Researcher: The target is a bacterial DUF370 domain-containing protein, and the binder is a 63-residue minibinder.

Target sequence: MKGLRLLNAGFGNIIPSAEVIAIVNPDSSPIKRLIQKAKEEKDKDKGIVDFTQGRKARSVIITDYGRVYLSSLQPETIVNRVNSSKLDLSEELMEEEDKN

Starting binder: DISKKTKTDVKDKDGNVLATIITNPESPSSGYLNQIIQRVRDGEISPEEFLDFLEEFVEEKLQ

Predicted structure:
């Protein structure tokens, strides 16, 4: 393995890090436009893959191939968890319950 | 352990993180992306312009 290996995108979703070029917050206009364009893509190998489970998107994960992943984890969290991900469903469940 | 190989935050003047950049030497885009990041660090490109680049990059790949 020669760089980033795997990204934990939350809820047991794992992304091969070799494809990823950037992880950004979705709050800026360029990134919102990027997301909208990716949602319009009909090729199943490109476009939006939504890993948020209906929660607020906090990260937009951009790849070399036009696939764009959405995650409810902060970008810093995803980067800090690189290659440390066992499937950590309990943390995500706790976030859901802690919303109260 | 390569899990924390690289991390570069692009921040606005207020300290808000606009992007976190992952450098992957296996990626065809990593050298190109590093050049753009360096221009942001040098003040040639604003952090916001970097985000415009990302939008254009993705749009090109969707086509």
């Amino acid at each position: 393995m020669k760089g980033l290996r795997l990204l934990n995108a939350g809820f047991g979703n794992i992304i091969p890090s070799a494809e990823v070029i950037a992880i950004v917050n979705p709050d800026s206009s360029p990134i919102k436009r990027l997301i909208q364009k990716a949602k319009e893509e009909k090729d199943k190998d490109k476009g939006i893959v939504d890993f948020t489970q209906g929660r607020k998107a906090r990260s937009v994960i951009i790849t070399d191939y036009g696939r764009v992943y959405l995650s409810s984890l902060q970008p810093e969290t995803i980067v800090n968890r690189v290659n440390s991900s066992k499937l950590d469903l309990s943390e995500e469940l706790m976030e859901e319950e802690d919303k109260n | 352990d390569i899990s924390k190989k690289t991390k570069t935050d692009v921040k606005d003047k207020d300290g808000n993180v606009l992007a976190t950049i992952i450098t992957n030497p296996e990626s065809p885009s990593s050298g190109y992306l590093n050049q753009i990041i360096q221009r942001v660090r040098d003040g040639e490109i604003s952090p916001e312009e970097f985000l415009d680049f990302l939008e254009e990059f993705v749009e090109e790949k969707l086509q």

What does the site look like?

Modeller: The target offers a strand, I21 to V24, nonpolar side chains such as L34, I62 and V79, and charged ones including R33, K37 and D64. There are no binding data here; every structure and effect comes from prediction. Each mutant is compared with the template, the best design so far.

Researcher: With T23→V in the binder's second strand, is binding tightened or loosened?

Modeller: Neither, by the prediction. T23 has no lasting target contact, and valine only grazes target I21 and A22, probably burying little surface. The template keeps threonine.

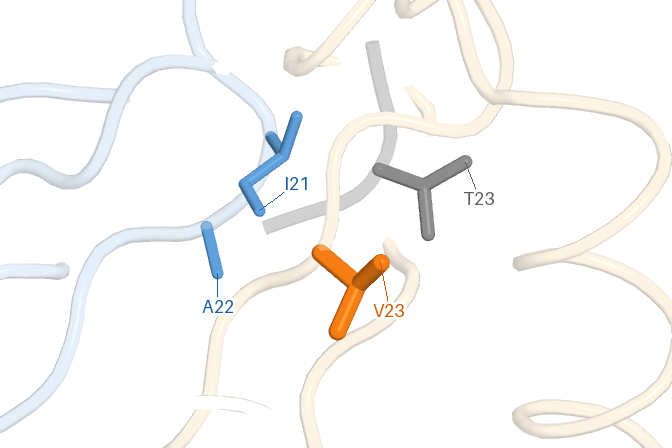
T23→V near target I21 and A22, with the old side chain gray, the new one orange and target residues blue. Each close-up shows one of several predicted models, with close polar atoms joined by dashes; the text counts only contacts that most of the models share.

Researcher: Should K7→R, in the first strand, go into affinity maturation?

Modeller: It is optional; predicted binding is about the same, so K7 stays. Lysine forms a salt bridge with target E76 and touches V79. Arginine keeps the charge but holds neither contact, suggesting that both are dispensable.

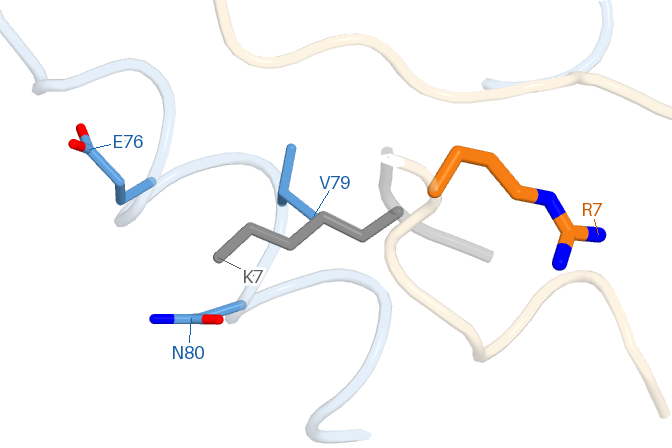
K7→R with target E76, V79 and N80.

Researcher: Which way does L18→F, in the second strand, shift affinity?

Modeller: Neither way, as modelled. Leucine skims target V24 and N25, while the ring rests against S28, a small polar partner with little to offer it. L18 remains.

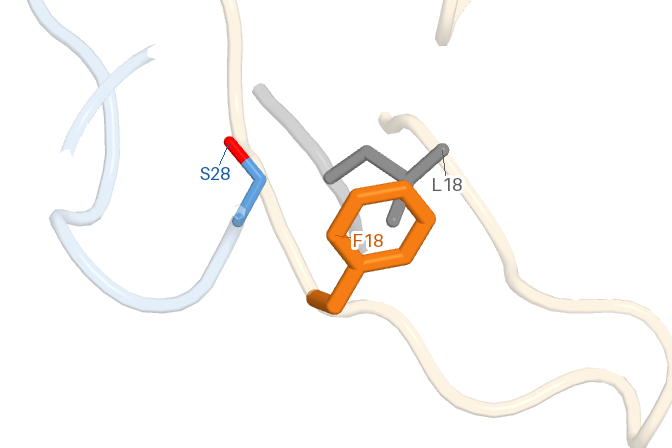
L18→F beside target S28.

Researcher: Does F57→W, in the second helix, tighten or loosen binding?

Modeller: Seemingly neither, in the model. Phenylalanine meets target I21 and D64, and tryptophan retains only I21. The larger ring finds no new partner, and the template stands.

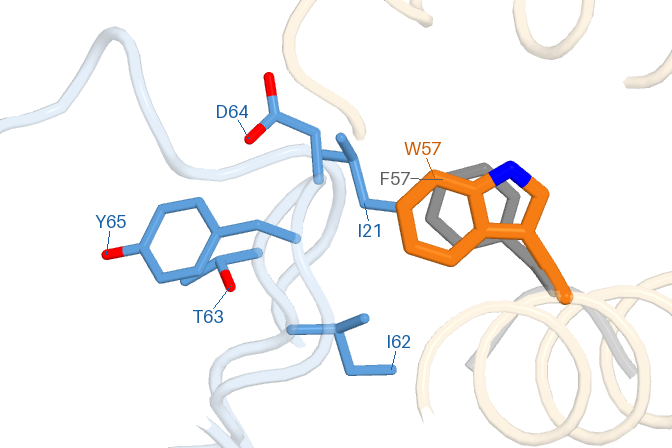
F57→W with target I21, I62 and D64.

Researcher: Should second-strand T20→E and loop mutation E26→Q go forward together?

Modeller: Predicted binding seems unaffected, so neither is adopted. E20 preserves threonine's backbone pairing with target I23 and its V79 contact. It also reaches P75 and E76, where like charges may offset the extra contact. Position 26 trades a faint touch on target K2 for equally faint ones on G3 and A18.

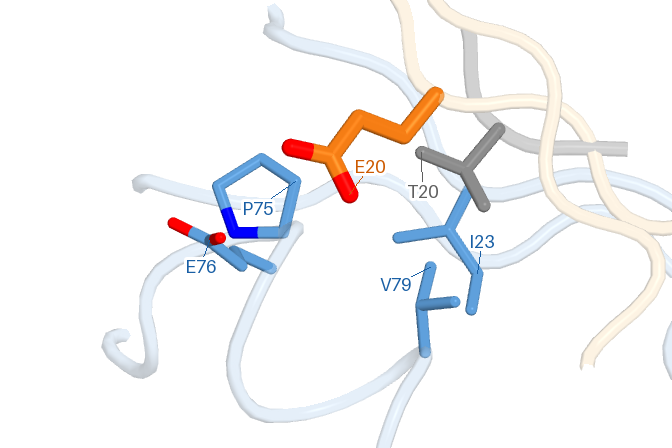
T20→E with target I23, P75, E76 and V79.

Researcher: What does T23→L, in that strand, do to affinity?

Modeller: It is predicted to stay level, and threonine remains. Like valine, leucine only brushes target I21 and A22. Binder N24, S27 and S29 gain contact with target I21 while binder L33 loses it, which looks like an even exchange.

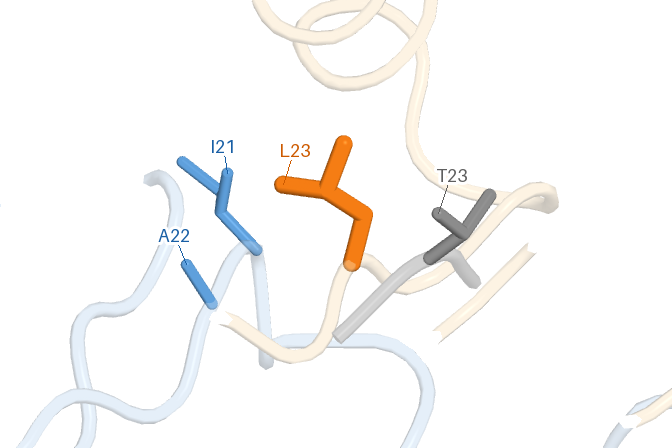
T23→L near target I21 and A22.

Researcher: With L18→V in the strand and E59→K in the second helix, is binding tighter or looser?

Modeller: Neither, as computed, so the template holds. V18 stays peripheral, near target N25, D27 and S28. Reversing the charge at 59 removes its salt bridge to target K37, and binder E55 loses its bridge there too. These pairings apparently contribute little.

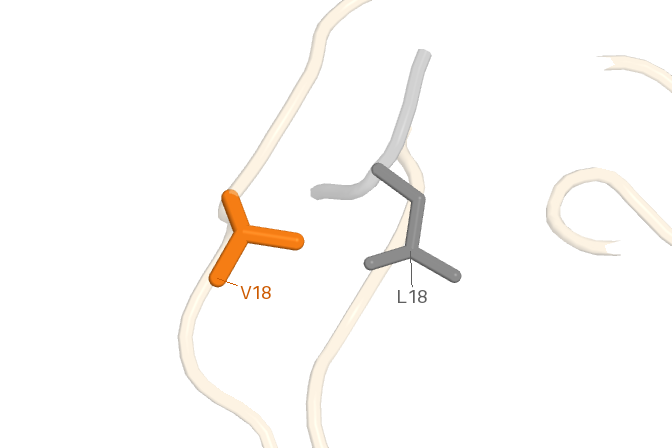
L18→V, with no target residue close enough to be drawn.

Researcher: Does V58→L, in the second helix, belong in the maturation round?

Modeller: It is optional, with no predicted benefit, and valine stays. Both side chains nestle against target L34 and I62, as suits a nonpolar patch. Binder L54 and F57 lose contacts, perhaps as they accommodate the bulk.

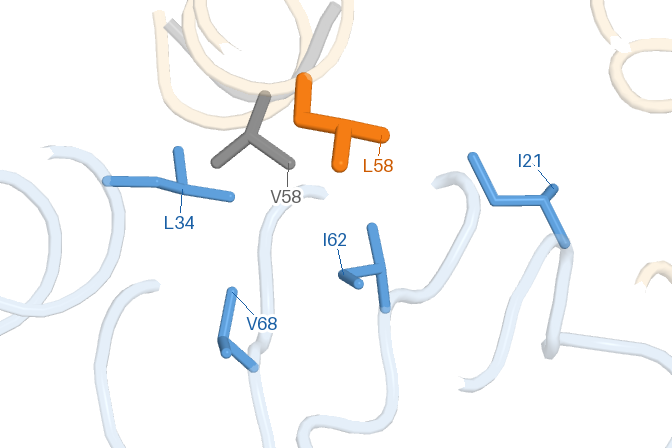
V58→L among target I21, L34, I62 and V68.

Researcher: Where do D52→N and E59→D, both in that helix, send affinity?

Modeller: Neither up nor down, the model suggests. N52 replaces a salt bridge to target R33 with a hydrogen bond and touches P30. The shorter D59 still pairs with target K37. Both polar partners remain engaged, and the template is unchanged.

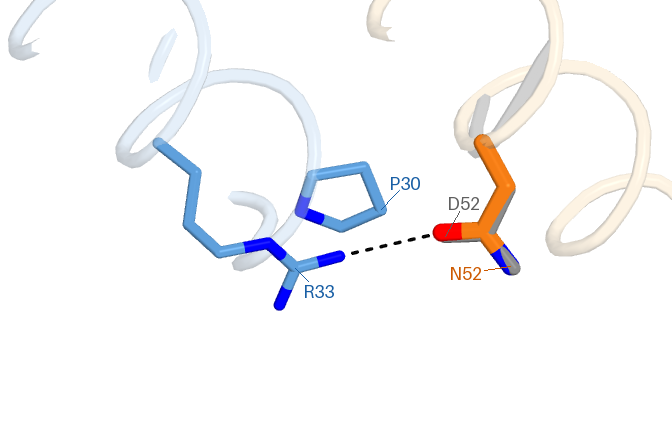
D52→N with target P30 and R33.

Researcher: Do L18→S in the strand and D52→E in the helix tighten or loosen binding?

Modeller: Neither, by the prediction, so they are left out. Serine just reaches target D27, making position 18 look indifferent to size and polarity. E52 gives up the bridge to target R33 and leans on P30, while binder T20 gains backbone bonding to target N25.

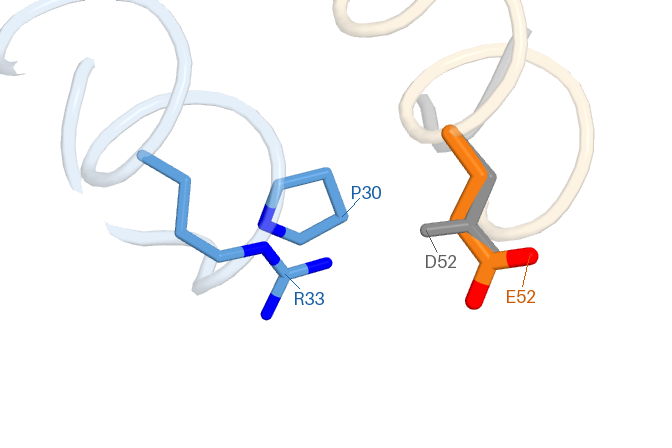
D52→E with target P30 and R33.

Researcher: Should T20→D, in the second strand, be taken into maturation?

Modeller: It is optional; modelled binding holds steady, and T20 stays. Aspartate, generally a poor strand former, loses the pairing with target I23 and the V79 contact. A hydrogen bond involving the backbone forms with target N25, possibly compensating.

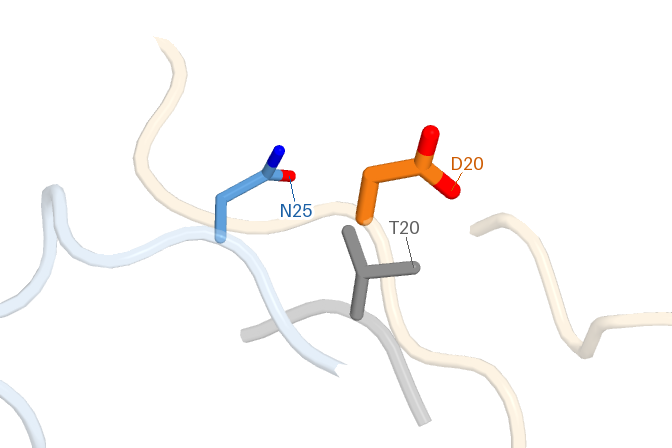
T20→D beside target N25.

Researcher: In which direction does I22→M, further along the strand, move affinity?

Modeller: Neither; predicted affinity is similar, and isoleucine remains. I22 lies against target I23 and V79. Flexible methionine reaches L7, V79 and V82 and pairs its backbone with I21. Either nonpolar side chain seems to suit these surroundings.

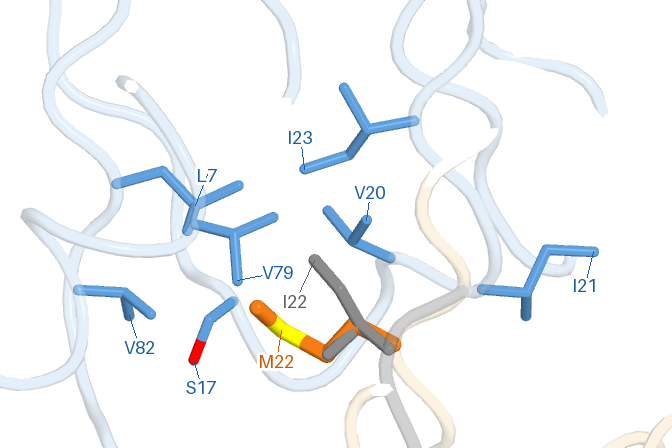
I22→M with target L7, I21, V79 and V82.

Researcher: With L33→E in the first helix, is binding tightened or loosened?

Modeller: Seemingly neither, as modelled, so leucine stays. Glutamate still touches target I21, perhaps through its methylene groups. Binder I22 meanwhile leaves target V79 for V20 and I21, bonding to the latter's backbone.

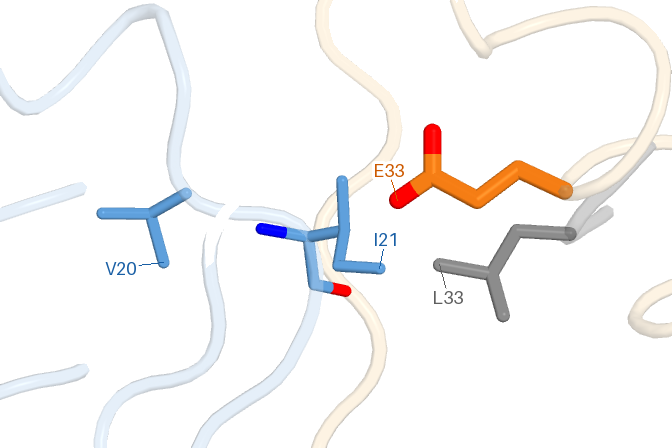
L33→E with target V20 and I21.

Researcher: Should loop mutation K4→E and first-helix S29→F go into the round?

Modeller: They are optional; computed binding is much the same, and neither is kept. Position 4 has no persistent contact with either charge. Phenylalanine cannot make serine's hydrogen bond to target D64 and simply lies against it, so that bond appears expendable.

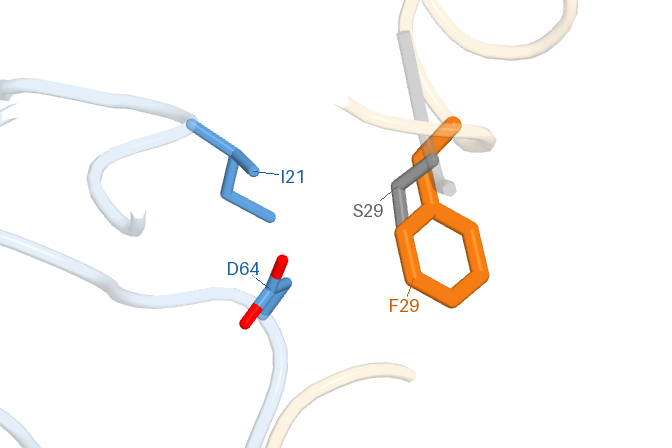
S29→F with target I21 and D64.

Researcher: Which way does D1→S, at the binder's N-terminus, shift affinity?

Modeller: Upward, and by a large predicted margin. This mutant becomes the template. Neither residue holds a target contact, so the local contacts do not explain it. Elsewhere, binder K5 bonds to the backbone of target S17, binder I21 meets target A22, and binder I22 pairs with target I21, while some other contacts disappear. Removing a negative charge may help the binder settle, but that is conjecture.

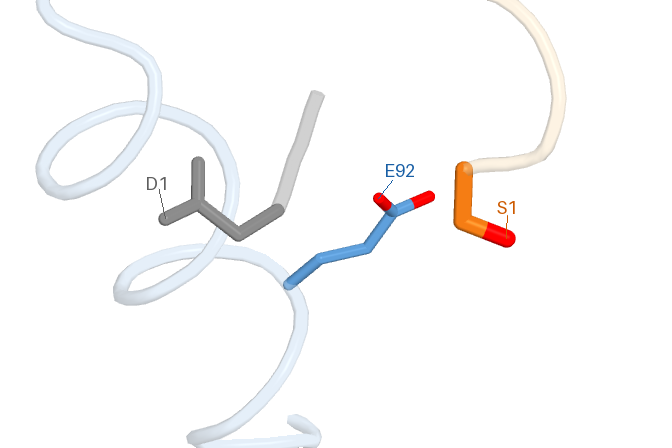
D1→S with target E92.

Researcher: Does E59→I, in the second helix, tighten or loosen binding?

Modeller: It tightens it, by the prediction, and joins S1 in the template. Isoleucine stays against target K37 without a salt bridge, and binder E55 loses its bridge there as well. Lysine and aspartate brought no gain in the earlier double mutants, so a nonpolar side chain may better suit the hydrocarbon stem of K37.

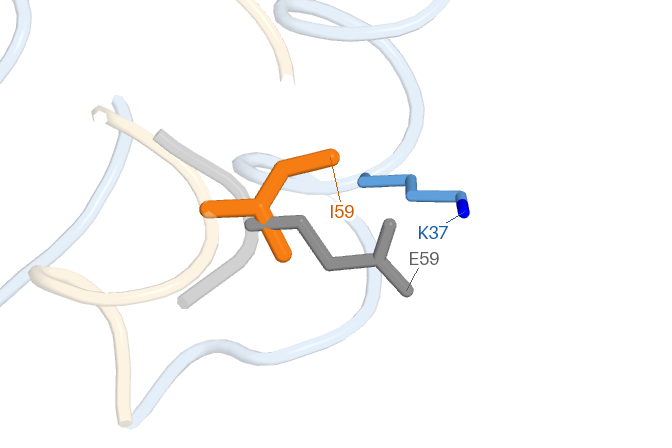
E59→I against target K37.

Researcher: Should S27→H, in the loop before the first helix, go into maturation?

Modeller: No; it is predicted to undermine binding, so serine stays. Histidine keeps the hydrogen bond to target D64 and adds contacts with E19, V20 and I21, but the binder shifts. Binder K5 loses target S17, and binder T20 switches its backbone pairing from target I23 to N25. The ring may be too bulky for the previous fit.

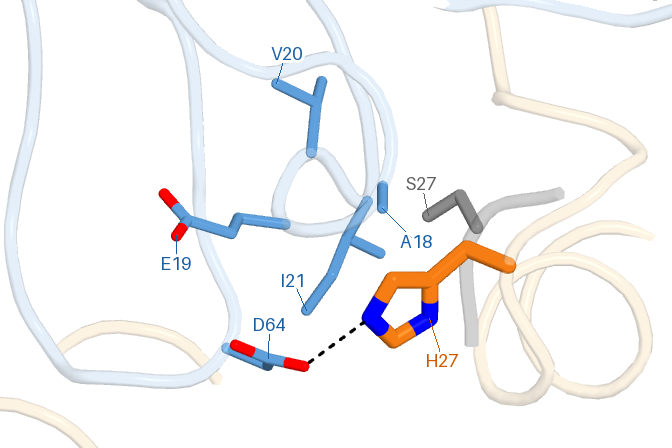
S27→H with target E19, V20, I21 and D64.

Researcher: How do the loop mutations K5→R and N24→T together shift affinity?

Modeller: Upward; predicted affinity rises, and both enter the template. Arginine keeps lysine's bond to the backbone of target S17, adds one to that of V82, and lies against V82 and the target's own R5 despite their like charges. Position 24 has no stable contact before or after, though binder P28 now meets target D64. Arginine's multiple hydrogen-bond donors offer a plausible explanation, but neither mutation is isolated.

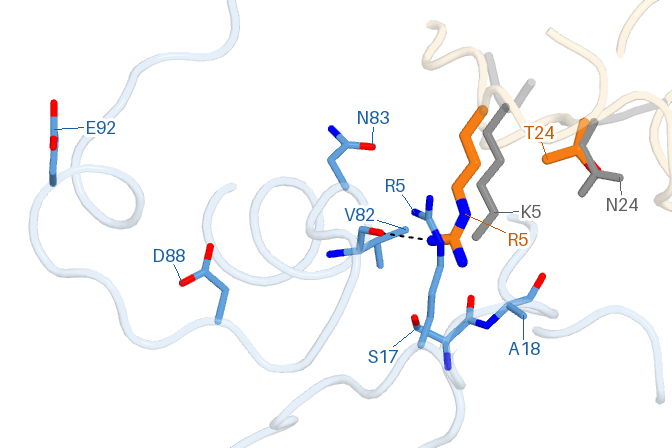
K5→R and N24→T with target R5, S17 and V82.

Researcher: With D52→E alone in this template's second helix, is binding tightened or loosened?

Modeller: Neither, as computed, so D52 remains. The longer acid again exchanges the bridge to target R33 for contact with P30, and binder E55 loses touch with target L34. That bridge seems inessential.

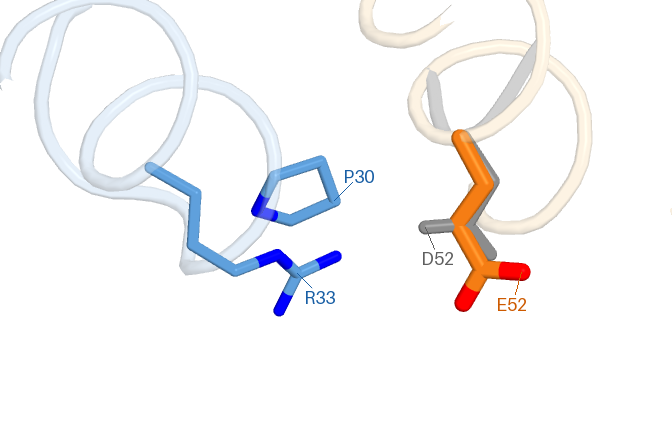
D52→E with target P30 and R33.

Researcher: Which design comes out best?

Modeller: The one carrying D1→S, K5→R, N24→T and E59→I. It is predicted to bind far better than the start, with a confidently modelled interface.

Final binder: SISKRTKTDVKDKDGNVLATIITTPESPSSGYLNQIIQRVRDGEISPEEFLDFLEEFVIEKLQ

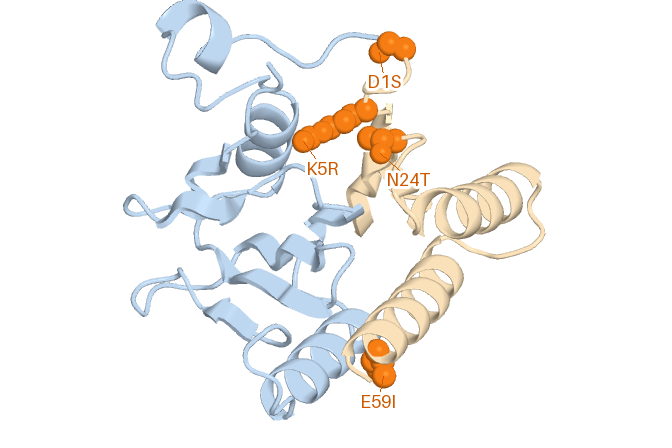
The final complex, with the target pale blue, the binder pale orange and side chains that differ from the start as orange spheres.

Researcher: What does this target want from a binder?

Modeller: The predictions favor a strand laid along the target's own, with binder T20 and I22 pairing with target I23 and I21, and a nonpolar side chain at 22. In the second helix, they favor nonpolar L51 against target P30, V58 against L34 and I62, and I59 and L62 against K37. Binder E55 supplies an acid for target R33, and small polar S27 and S29 bond to target D64.

Near the N-terminus, the predictions favor serine over aspartate at position 1, for unclear reasons, and arginine at 5, in combination with T24, reaching the target backbone at S17 and V82. They argue against bulk such as histidine at 27, and give little reason to enlarge binder positions 18, 23 or 57 or to preserve every salt bridge.